Engineer: How does a nanobody grip a surface where charged and greasy side chains sit side by side? Burying the greasy ones pays, but burying a charge without a partner costs. That is the problem posed by this transcriptional antiterminator from Pseudoalteromonas, or possibly one domain of it.

The target sequence is: MTKRISCDLHDYFEIVCMRQSNIRITIKDKITYQGKAVDLKTHRGVEWLEVQLTDGEIKRINIAEVITLSACDNNPASHNFDIKL

The starting nanobody is: QVQLVESGGSLVQPGGSLRLSCAASGRTSYVIVMGWFRQAPGKEREFVAAINRLRGRTNYADSAKGRFTLSRDNTKNTVYLQMNSLKPDDTAVYYCAADSRIYLSEVAEDYDYWGQGTQVTVSS

A model of the two together, with the target as the first chain:
Amino acid sequence: MTKRISCDLHDYFEIVCMRQSNIRITIKDKITYQGKAVDLKTHRGVEWLEVQLTDGEIKRINIAEVITLSACDNNPASHNFDIKL
Amino acid sequence: QVQLVESGGSLVQPGGSLRLSCAASGRTSYVIVMGWFRQAPGKEREFVAAINRLRGRTNYADSAKGRFTLSRDNTKNTVYLQMNSLKPDDTAVYYCAADSRIYLSEVAEDYDYWGQGTQVTVSS
């Protein structure tokens, strides 16, 4: 059973997909991915954030394992955020 | 470029009801929280209510609790303020506001986008 994310903080995953933001995301063991948030999908009860990396590969990240999420390319920049989960 | 257009302001008798609407257009992915503020003559703009469009959570000022209900229709990018049991001191210009963050702020300066306002007058 994966960790549940608070309802308020789950909104940020929806927001980055709505905006197709370039994000930096850190999961357990300090592994970091950077790319464009493209979709949030549920498969067998697990929510996966799909991130398109700079090489075009789609990385699927279990959002329950995310420690930090950053969006730094919003226009205007005042809409940027950096969230610890 | 977010535009907010209010409608529904009117003259009503005390005890009456009125439904305000606010429709958002443009970059609606930046419209996460929508809220209502009001300004009566000679008074500062005051918070009425706010709603998070993603989850529908709401925050109401004490003056609105029990009388006003805020709801949303995300297919139309619209929020509604149902105002019941209206009193003369509810008379004000009602402004729709929107913000790109998730917090249901009561502080007008936290909202990036504003409508032009709609007049509500409660008088016998």
């Amino acid at each position: 059973m994966t960790k549940r994310i608070s309802c308020d903080l789950h909104d940020y995953f929806e927001i980055v997909c709505m905006r197709q933001s370039n994000i930096r995301i850190t999961i357990k063991d300090k592994i970091t991915y950077q790319g464009k948030a493209v979709d949030l999908k549920t498969h067998r009860g697990v929510e996966w954030l799909e991130v398109q990396l700079t090489d075009g590969e789609i990385k699927r990240i279990n959002i329950a394992e995310v420690i930090t999420l950053s969006a730094c390319d919003n226009n205007p920049a005042s809409h940027n955020f950096d969230i610890k989960l | 470029q977010v535009q907010l257009v209010e409608s529904g302001g009117s003259l009503v008798q005390p005890g009456g009801s009125l439904r305000l609407s606010c429709a958002a257009s443009g970059r609606t992915s930046y419209v996460i929280v929508m809220g209502w503020f009001r300004q009566a003559p000679g008074k500062e703009r005051e918070f009425v209510a706010a709603i998070n469009r993603l989850r529908g959570r709401t925050n109401y000022a004490d003056s609105a609790k029990g009388r006003f209900t805020l709801s949303r229709d995300n297919t139309k990018n619209t929020v509604y303020l149902q105002m019941n049991s209206l009193k003369p001191d509810d008379t004000a210009v009602y402004y729709c506001a929107a913000d790109s963050r998730i917090y249901l702020s009561e502080v007008a300066e936290d909202y990036d986008y504003w409508g032009q306002g709609t007049q509500v007058t409660v008088s016998s």

Analyst: None of these binders has been made or tested, and every structure and binding effect is a prediction. Numbering runs sequentially along each chain, without an antibody scheme. The starting nanobody has no reliably modelled position on the target. It is the first reference, meaning the best design so far, on which each new design is built and against which it is judged.

Engineer: Briefly, V31Y in the binder's CDR1, and binding?

Analyst: The prediction is that it impairs it. A small branched side chain becomes a large aromatic one, but neither version settles on the target, so no contact explains the drop.

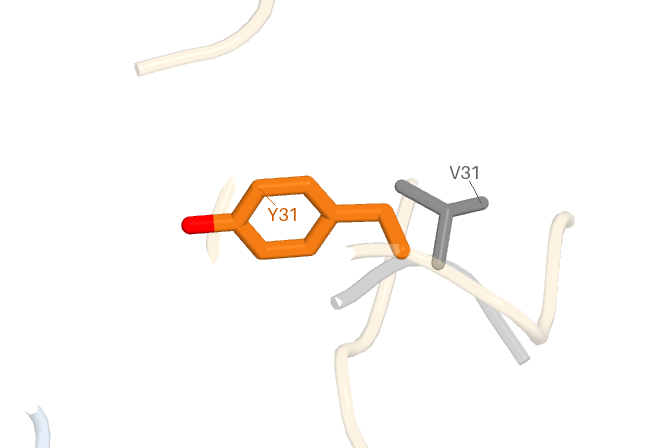
V31Y, with no target residue near enough to draw; close-ups show old side chains in gray, new ones in orange and target residues in blue. The close-ups each come from a single predicted structure, whose polar contacts are dashed; some don't hold up in repeat predictions, and the text doesn't count them.

Engineer: Is L54V+S100R likely to hurt the interaction?

Analyst: Yes, it is predicted to hurt. It shortens a hydrophobic side chain in CDR2 and adds a positive charge to CDR3. The placement remains uncertain, and the two effects can't be separated.

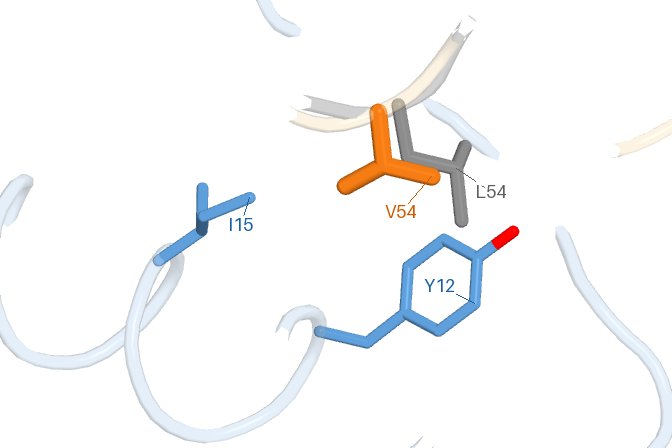
L54V near target Y12 and I15, with the old binder overlaid on the new pose.

Engineer: How does binding shift, if at all, with L54R?

Analyst: Predicted binding shifts downward, still without a dependable pose. Both replacements of L54 appear in weaker designs, which hints that leucine suits this position, though only this one isolates it.

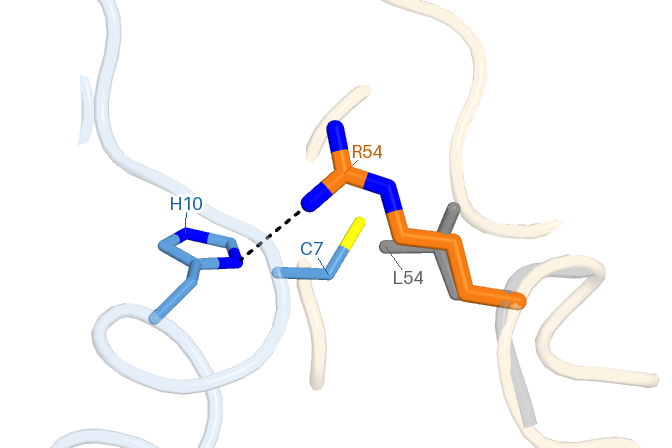
L54R near target C7 and H10, with the old binder overlaid on the new pose.

Engineer: Any binding penalty from I32Y?

Analyst: Yes, a predicted penalty. This puts an aromatic ring at the CDR1 position next to V31. With no trustworthy docking before or after, the cause stays unknown.

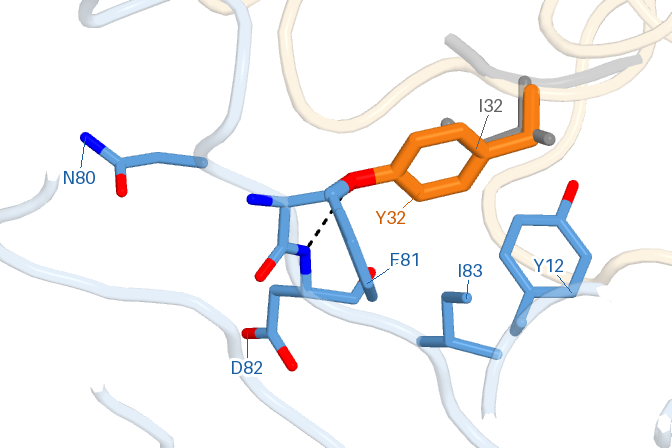
I32Y near target Y12, F81 and I83, with the old binder overlaid on the new pose.

Engineer: Does S29G+R55F+D112N help or hurt?

Analyst: It hurts, by the prediction. CDR1 gains a flexible glycine, CDR2 trades a positive charge for a ring, and CDR3 loses a negative charge. No clear interface emerges to show which matters.

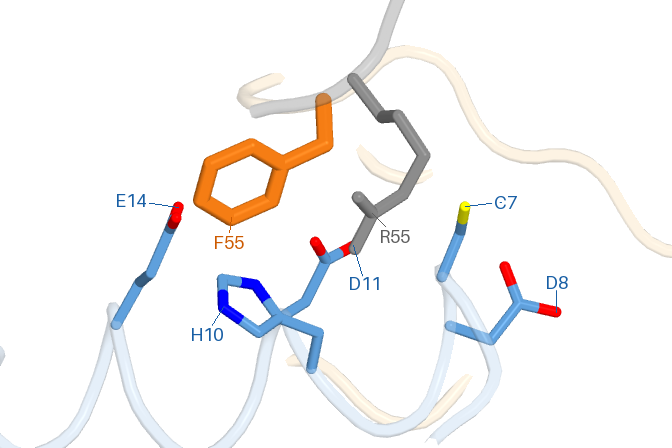
R55F near target D8, H10, D11 and E14.

Engineer: Briefly, S29D+R55V+S100Q?

Analyst: It impairs computed binding. CDR1 gains an acid, CDR2 again loses its arginine at 55, and CDR3 gets a longer polar side chain. The binder's position is still unresolved, so the starting design remains the reference.

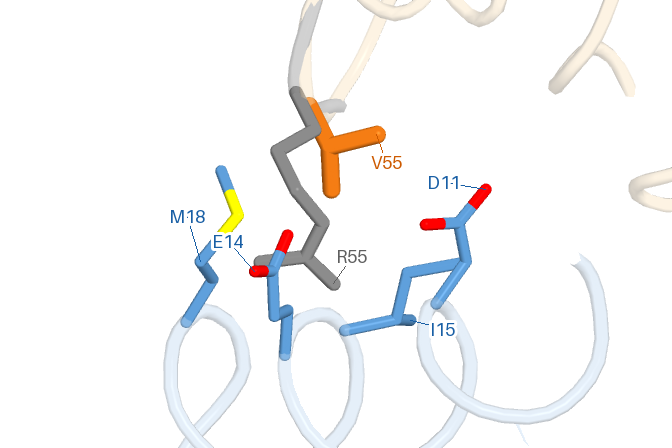
R55V near target D11, E14, I15 and M18, with the old binder overlaid on the new pose.

Engineer: Is T28I+I102P+E106G likely to hurt?

Analyst: No, it is predicted to help, and a defined pose appears. In CDR3, P102 rests against D11, Y12 and I15 on the target's helix, while G106 has no lasting contact. In CDR1, I28 only grazes target M18.

Proline restricts the backbone and offers a compact nonpolar ring, so it may hold the loop in a shape that fits the helix. Glycine removes a charge and permits tight turns. Since the mutations arrive together, none can claim the gain alone. All three carry forward as the new reference.

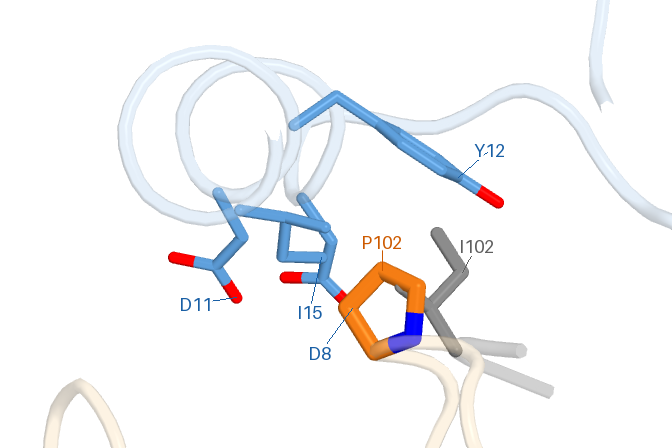
I102P beside target D8, D11, Y12 and I15.

Engineer: Does binding shift with V107I?

Analyst: Predicted binding doesn't shift appreciably. Neither side chain at this CDR3 position keeps steady contact with the target, so the extra carbon apparently has nothing to cover. V107 stays.

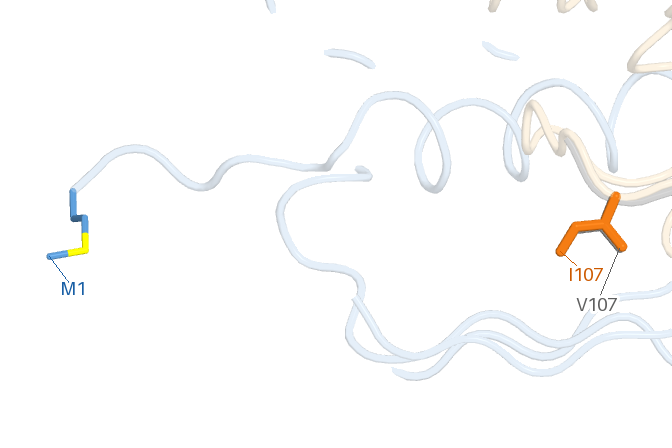
V107I near target M1.

Engineer: Any penalty from S29N+L54N?

Analyst: Yes, a large predicted penalty, and the pose becomes unreliable. In the reference, binder S29 lies against target M18 and R19, with its backbone hydrogen bonded to R19. Binder L54 covers target D11, I15 and M18.

Asparagine at 54 would set a polar amide against a largely greasy patch, a plausible cost given the earlier L54 variants. The larger side chain at 29 could also contribute.

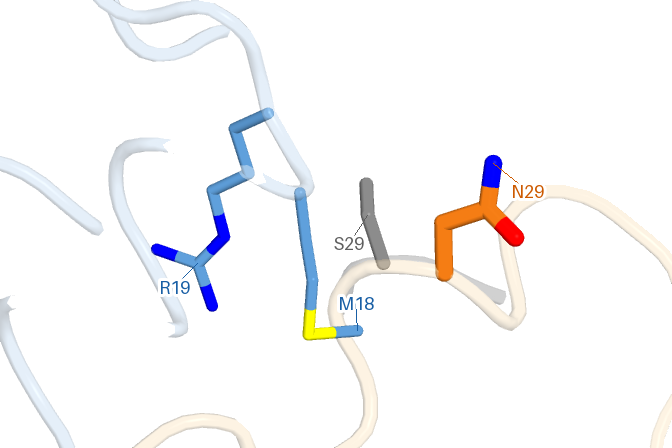
S29N beside target M18 and R19, with the variant overlaid on the earlier pose.

Engineer: Does N52A+L104I help or hurt?

Analyst: It helps in the prediction, and the binder repositions. In CDR2, N52 gives up a hydrogen bond to target D11, leaving A52 just brushing C7 and D11. In CDR3, L104 has no stable contact, whereas I104 packs against target C7 and forms a backbone-to-backbone hydrogen bond with I5.

Binder R55 now lies against target D8 and D11, and R57 bonds to the backbone of target S6. CDR1 pays for this: R27 loses its bond to the backbone of target N75, and S29 and Y30 stop packing against R19.

Isoleucine branches close to the backbone and favors extended conformations, which may help CDR3 pair with the target's strand. Alanine may make room for the move. Their shares are unknown, and both enter the reference.

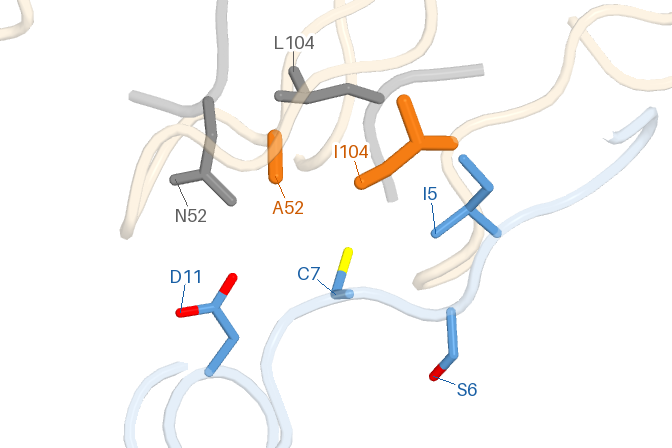
N52A+L104I with target I5, S6, C7 and D11.

Engineer: Briefly, V107I on this reference?

Analyst: Essentially no predicted effect. Position 107 now does touch the target, at K3 and R4, but valine and isoleucine reach the same partners. Valine probably covers what is available there, and it stays.

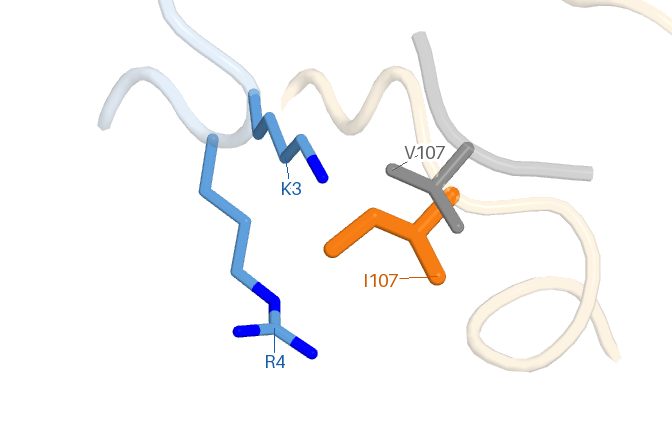
V107I beside target K3 and R4.

Engineer: Is R53N likely to hurt the interaction?

Analyst: Yes, it is predicted to hurt badly. R53 in CDR2 makes only glancing contact with target M18, yet with asparagine the binder no longer docks convincingly. That contact doesn't explain so large a loss. The arginine may support the loop's shape or the overall charge balance, but that is conjecture.

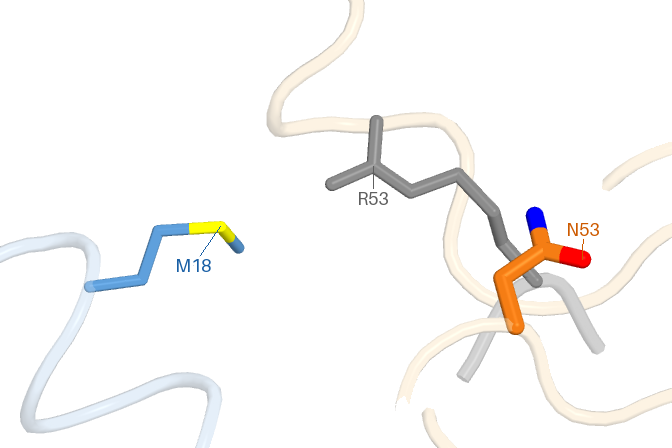
R53N near target M18.

Engineer: How does binding shift with Y103I?

Analyst: Predicted binding shifts sharply upward. The CDR3 tyrosine only skims target I5, S6 and C7, while isoleucine packs properly against R4 and S6. Elsewhere, binder R57 gains packing against target I5, and P102 against I15.

This mutation comes alone, so it earns the credit. A compact, strand-favoring side chain next to I104 probably lets the loop lie closer along the target's strand than a bulky ring allows. I103 joins the reference.

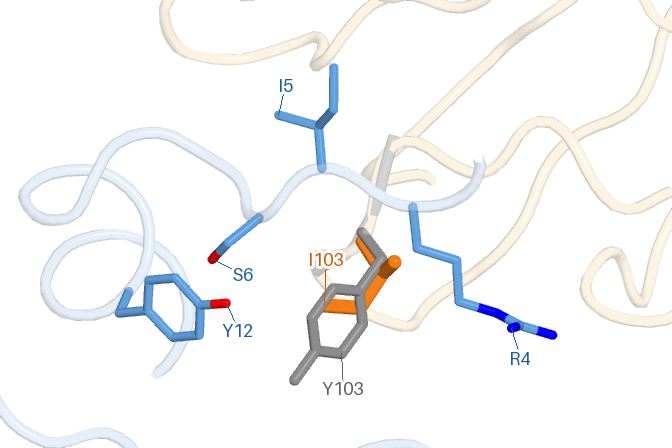
Y103I with target R4, I5, S6 and Y12.

Engineer: Any binding penalty from S100N?

Analyst: Yes, the prediction shows a penalty. Both residues keep a backbone hydrogen bond to target R19, but serine also bonds to S78, whereas asparagine bonds to and leans on H79.

Binder S29 and Y30 gain packing against target R19, and Q1 bonds to the backbone of N75. In exchange, binder Y30 loses target P76, I32 loses R19, and framework F47 loses M1. The longer side chain seems to nudge the interface into a poorer fit, despite its new contacts.

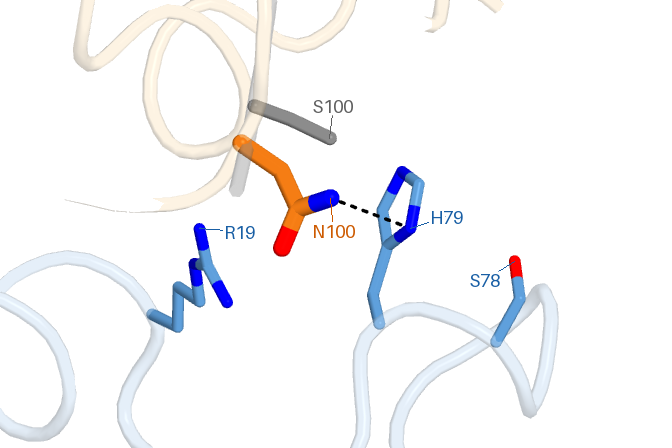
S100N with target R19, S78 and H79.

Engineer: Does S29L+I32M+D112I help or hurt?

Analyst: It hurts predicted binding badly, and the pose moves. L29 keeps the backbone bond to target R19 but lacks serine's packing against M18. M32 keeps target I15 but loses R19. I112 merely skirts S78 and H79, much as the aspartate skirts S78.

Binder R55 leaves target H10 and picks up C7, Y30 trades P76 for R19, and F47 loses M1. Larger or longer side chains in CDR1 may disturb its seat on the helix, though no single mutation can be blamed.

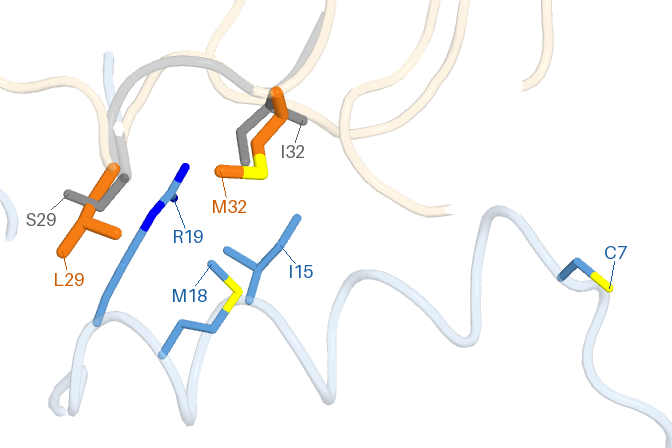
S29L and I32M with target C7, I15, M18 and R19.

Engineer: Briefly, Y30F+S105R+V107H?

Analyst: It severely impairs predicted binding, leaving no credible pose. In the reference, binder Y30 packs against target P76 and H79, S105 lightly touches K3 and R4, and V107 packs against that same pair.

Phenylalanine keeps the ring and drops only the hydroxyl. Arginine at 105 would bring a positive charge toward two positive target residues, and histidine at 107 puts a polar ring there. Repulsion is a reasonable suspect, but it isn't isolated.

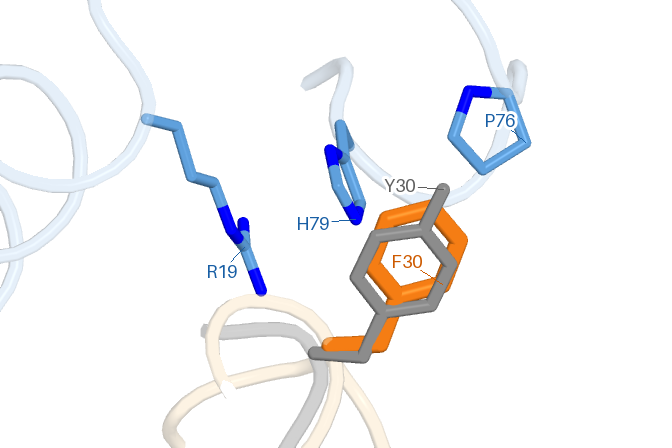
Y30F with target R19, P76 and H79.

Engineer: Is I32R+I103V+I104R likely to hurt?

Analyst: Yes, a steep drop is predicted, and the docking becomes uncertain. The reference has I32 against target I15 and R19, I103 against R4 and S6, and I104 against I5 and C7, with its backbone bonded to I5.

The arginines would put charges into hydrophobic contacts, one of them beside the positive R19, while valine trims the packing at 103. Any or all of these could contribute.

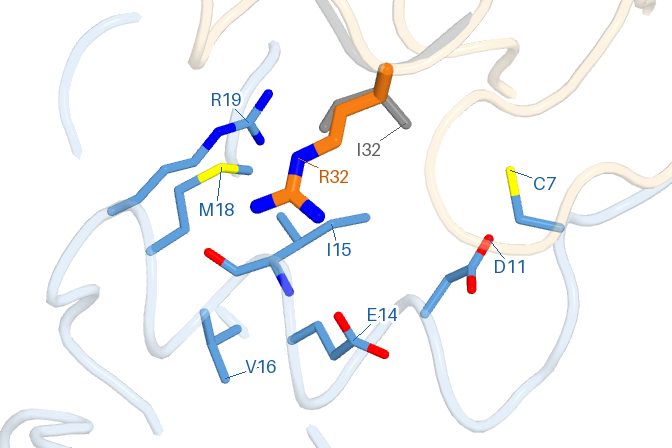
I32R near target I15, M18 and R19, with the variant overlaid on the earlier pose.

Engineer: Does binding shift with Y30D?

Analyst: It hardly shifts in the prediction. Tyrosine's packing against target P76 and H79 gives way to a hydrogen bond from aspartate to H79. Binder L54 gains target M18, while I32 loses R19. The trade appears about even, so this position doesn't seem to need a ring. The reference keeps Y30.

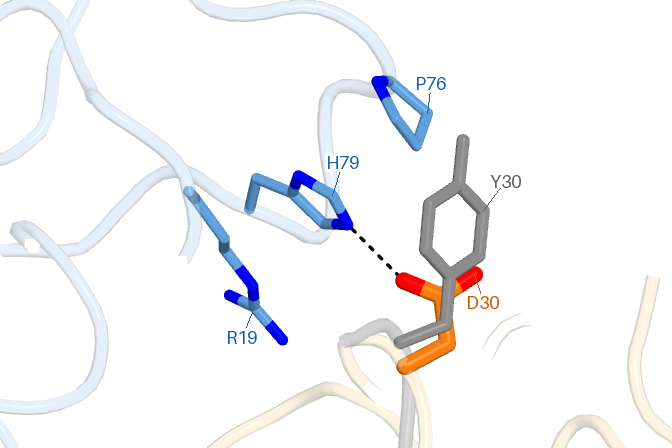
Y30D with target R19, P76 and H79.

Engineer: Any penalty from R55G+S100N+I104V?

Analyst: Yes, a heavy predicted penalty, with no well-defined pose left. In the reference, binder R55 lies along target D8, H10 and D11, hydrogen bonds to H10 and forms a salt bridge with E14. Glycine can supply none of that side-chain chemistry.

Valine at 104 offers less surface than the isoleucine that covers target I5 and C7. S100N is already unfavorable alone, where it gives up the bond to S78. The deeper fall here suggests that the other mutations add to the cost, in unknown proportions.

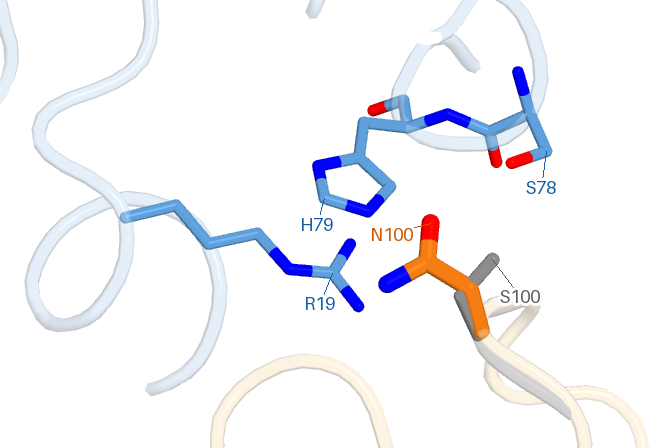
S100N near target R19, S78 and H79, with the variant overlaid on the earlier pose.

Engineer: Which design comes out best overall?

Analyst: The one carrying T28I+N52A+I102P+Y103I+L104I+E106G. It is predicted to bind far better than the start, and its interface is modelled with confidence.

Its sequence is: QVQLVESGGSLVQPGGSLRLSCAASGRISYVIVMGWFRQAPGKEREFVAAIARLRGRTNYADSAKGRFTLSRDNTKNTVYLQMNSLKPDDTAVYYCAADSRPIISGVAEDYDYWGQGTQVTVSS

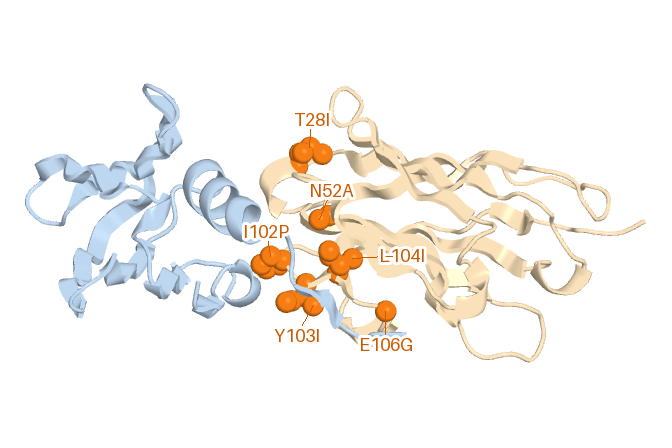
The whole final complex, with the target in pale blue, the binder in pale orange and side chains that differ from the start as orange spheres.

Engineer: So what does this target want from a binder?

Analyst: The predictions favor a CDR3 that runs along the target's N-terminal segment, backbone to backbone: binder P102 with target C7, I104 with I5, and G106 with K3. Proline at 102 also nestles against target Y12 and I15. Branched hydrophobic side chains suit 103, 104 and 107, with isoleucine at 103 the best-supported single choice. Binder D110 adds a salt bridge to target R4.

On the helix, they favor matching each kind of surface. Binder R55 and R57 form salt bridges with target E14 and D8, while I32 and L54 cover I15. Small serines suit 29 and 100, where the backbone bonds to target R19. Binder F47 and N59 meet the target's first residues.

They disfavor tyrosine at 103, asparagine at 100 and replacing R53 with asparagine, however slight its contact looks. With less certainty, because the evidence comes from combined mutations or unsettled poses, they argue against polar or charged groups at 32, 54 and 104, removing R55, and adding positive charge near target K3 and R4. Position 30 tolerates either tyrosine or aspartate, and enlarging valine to isoleucine at 107 brings no predicted gain.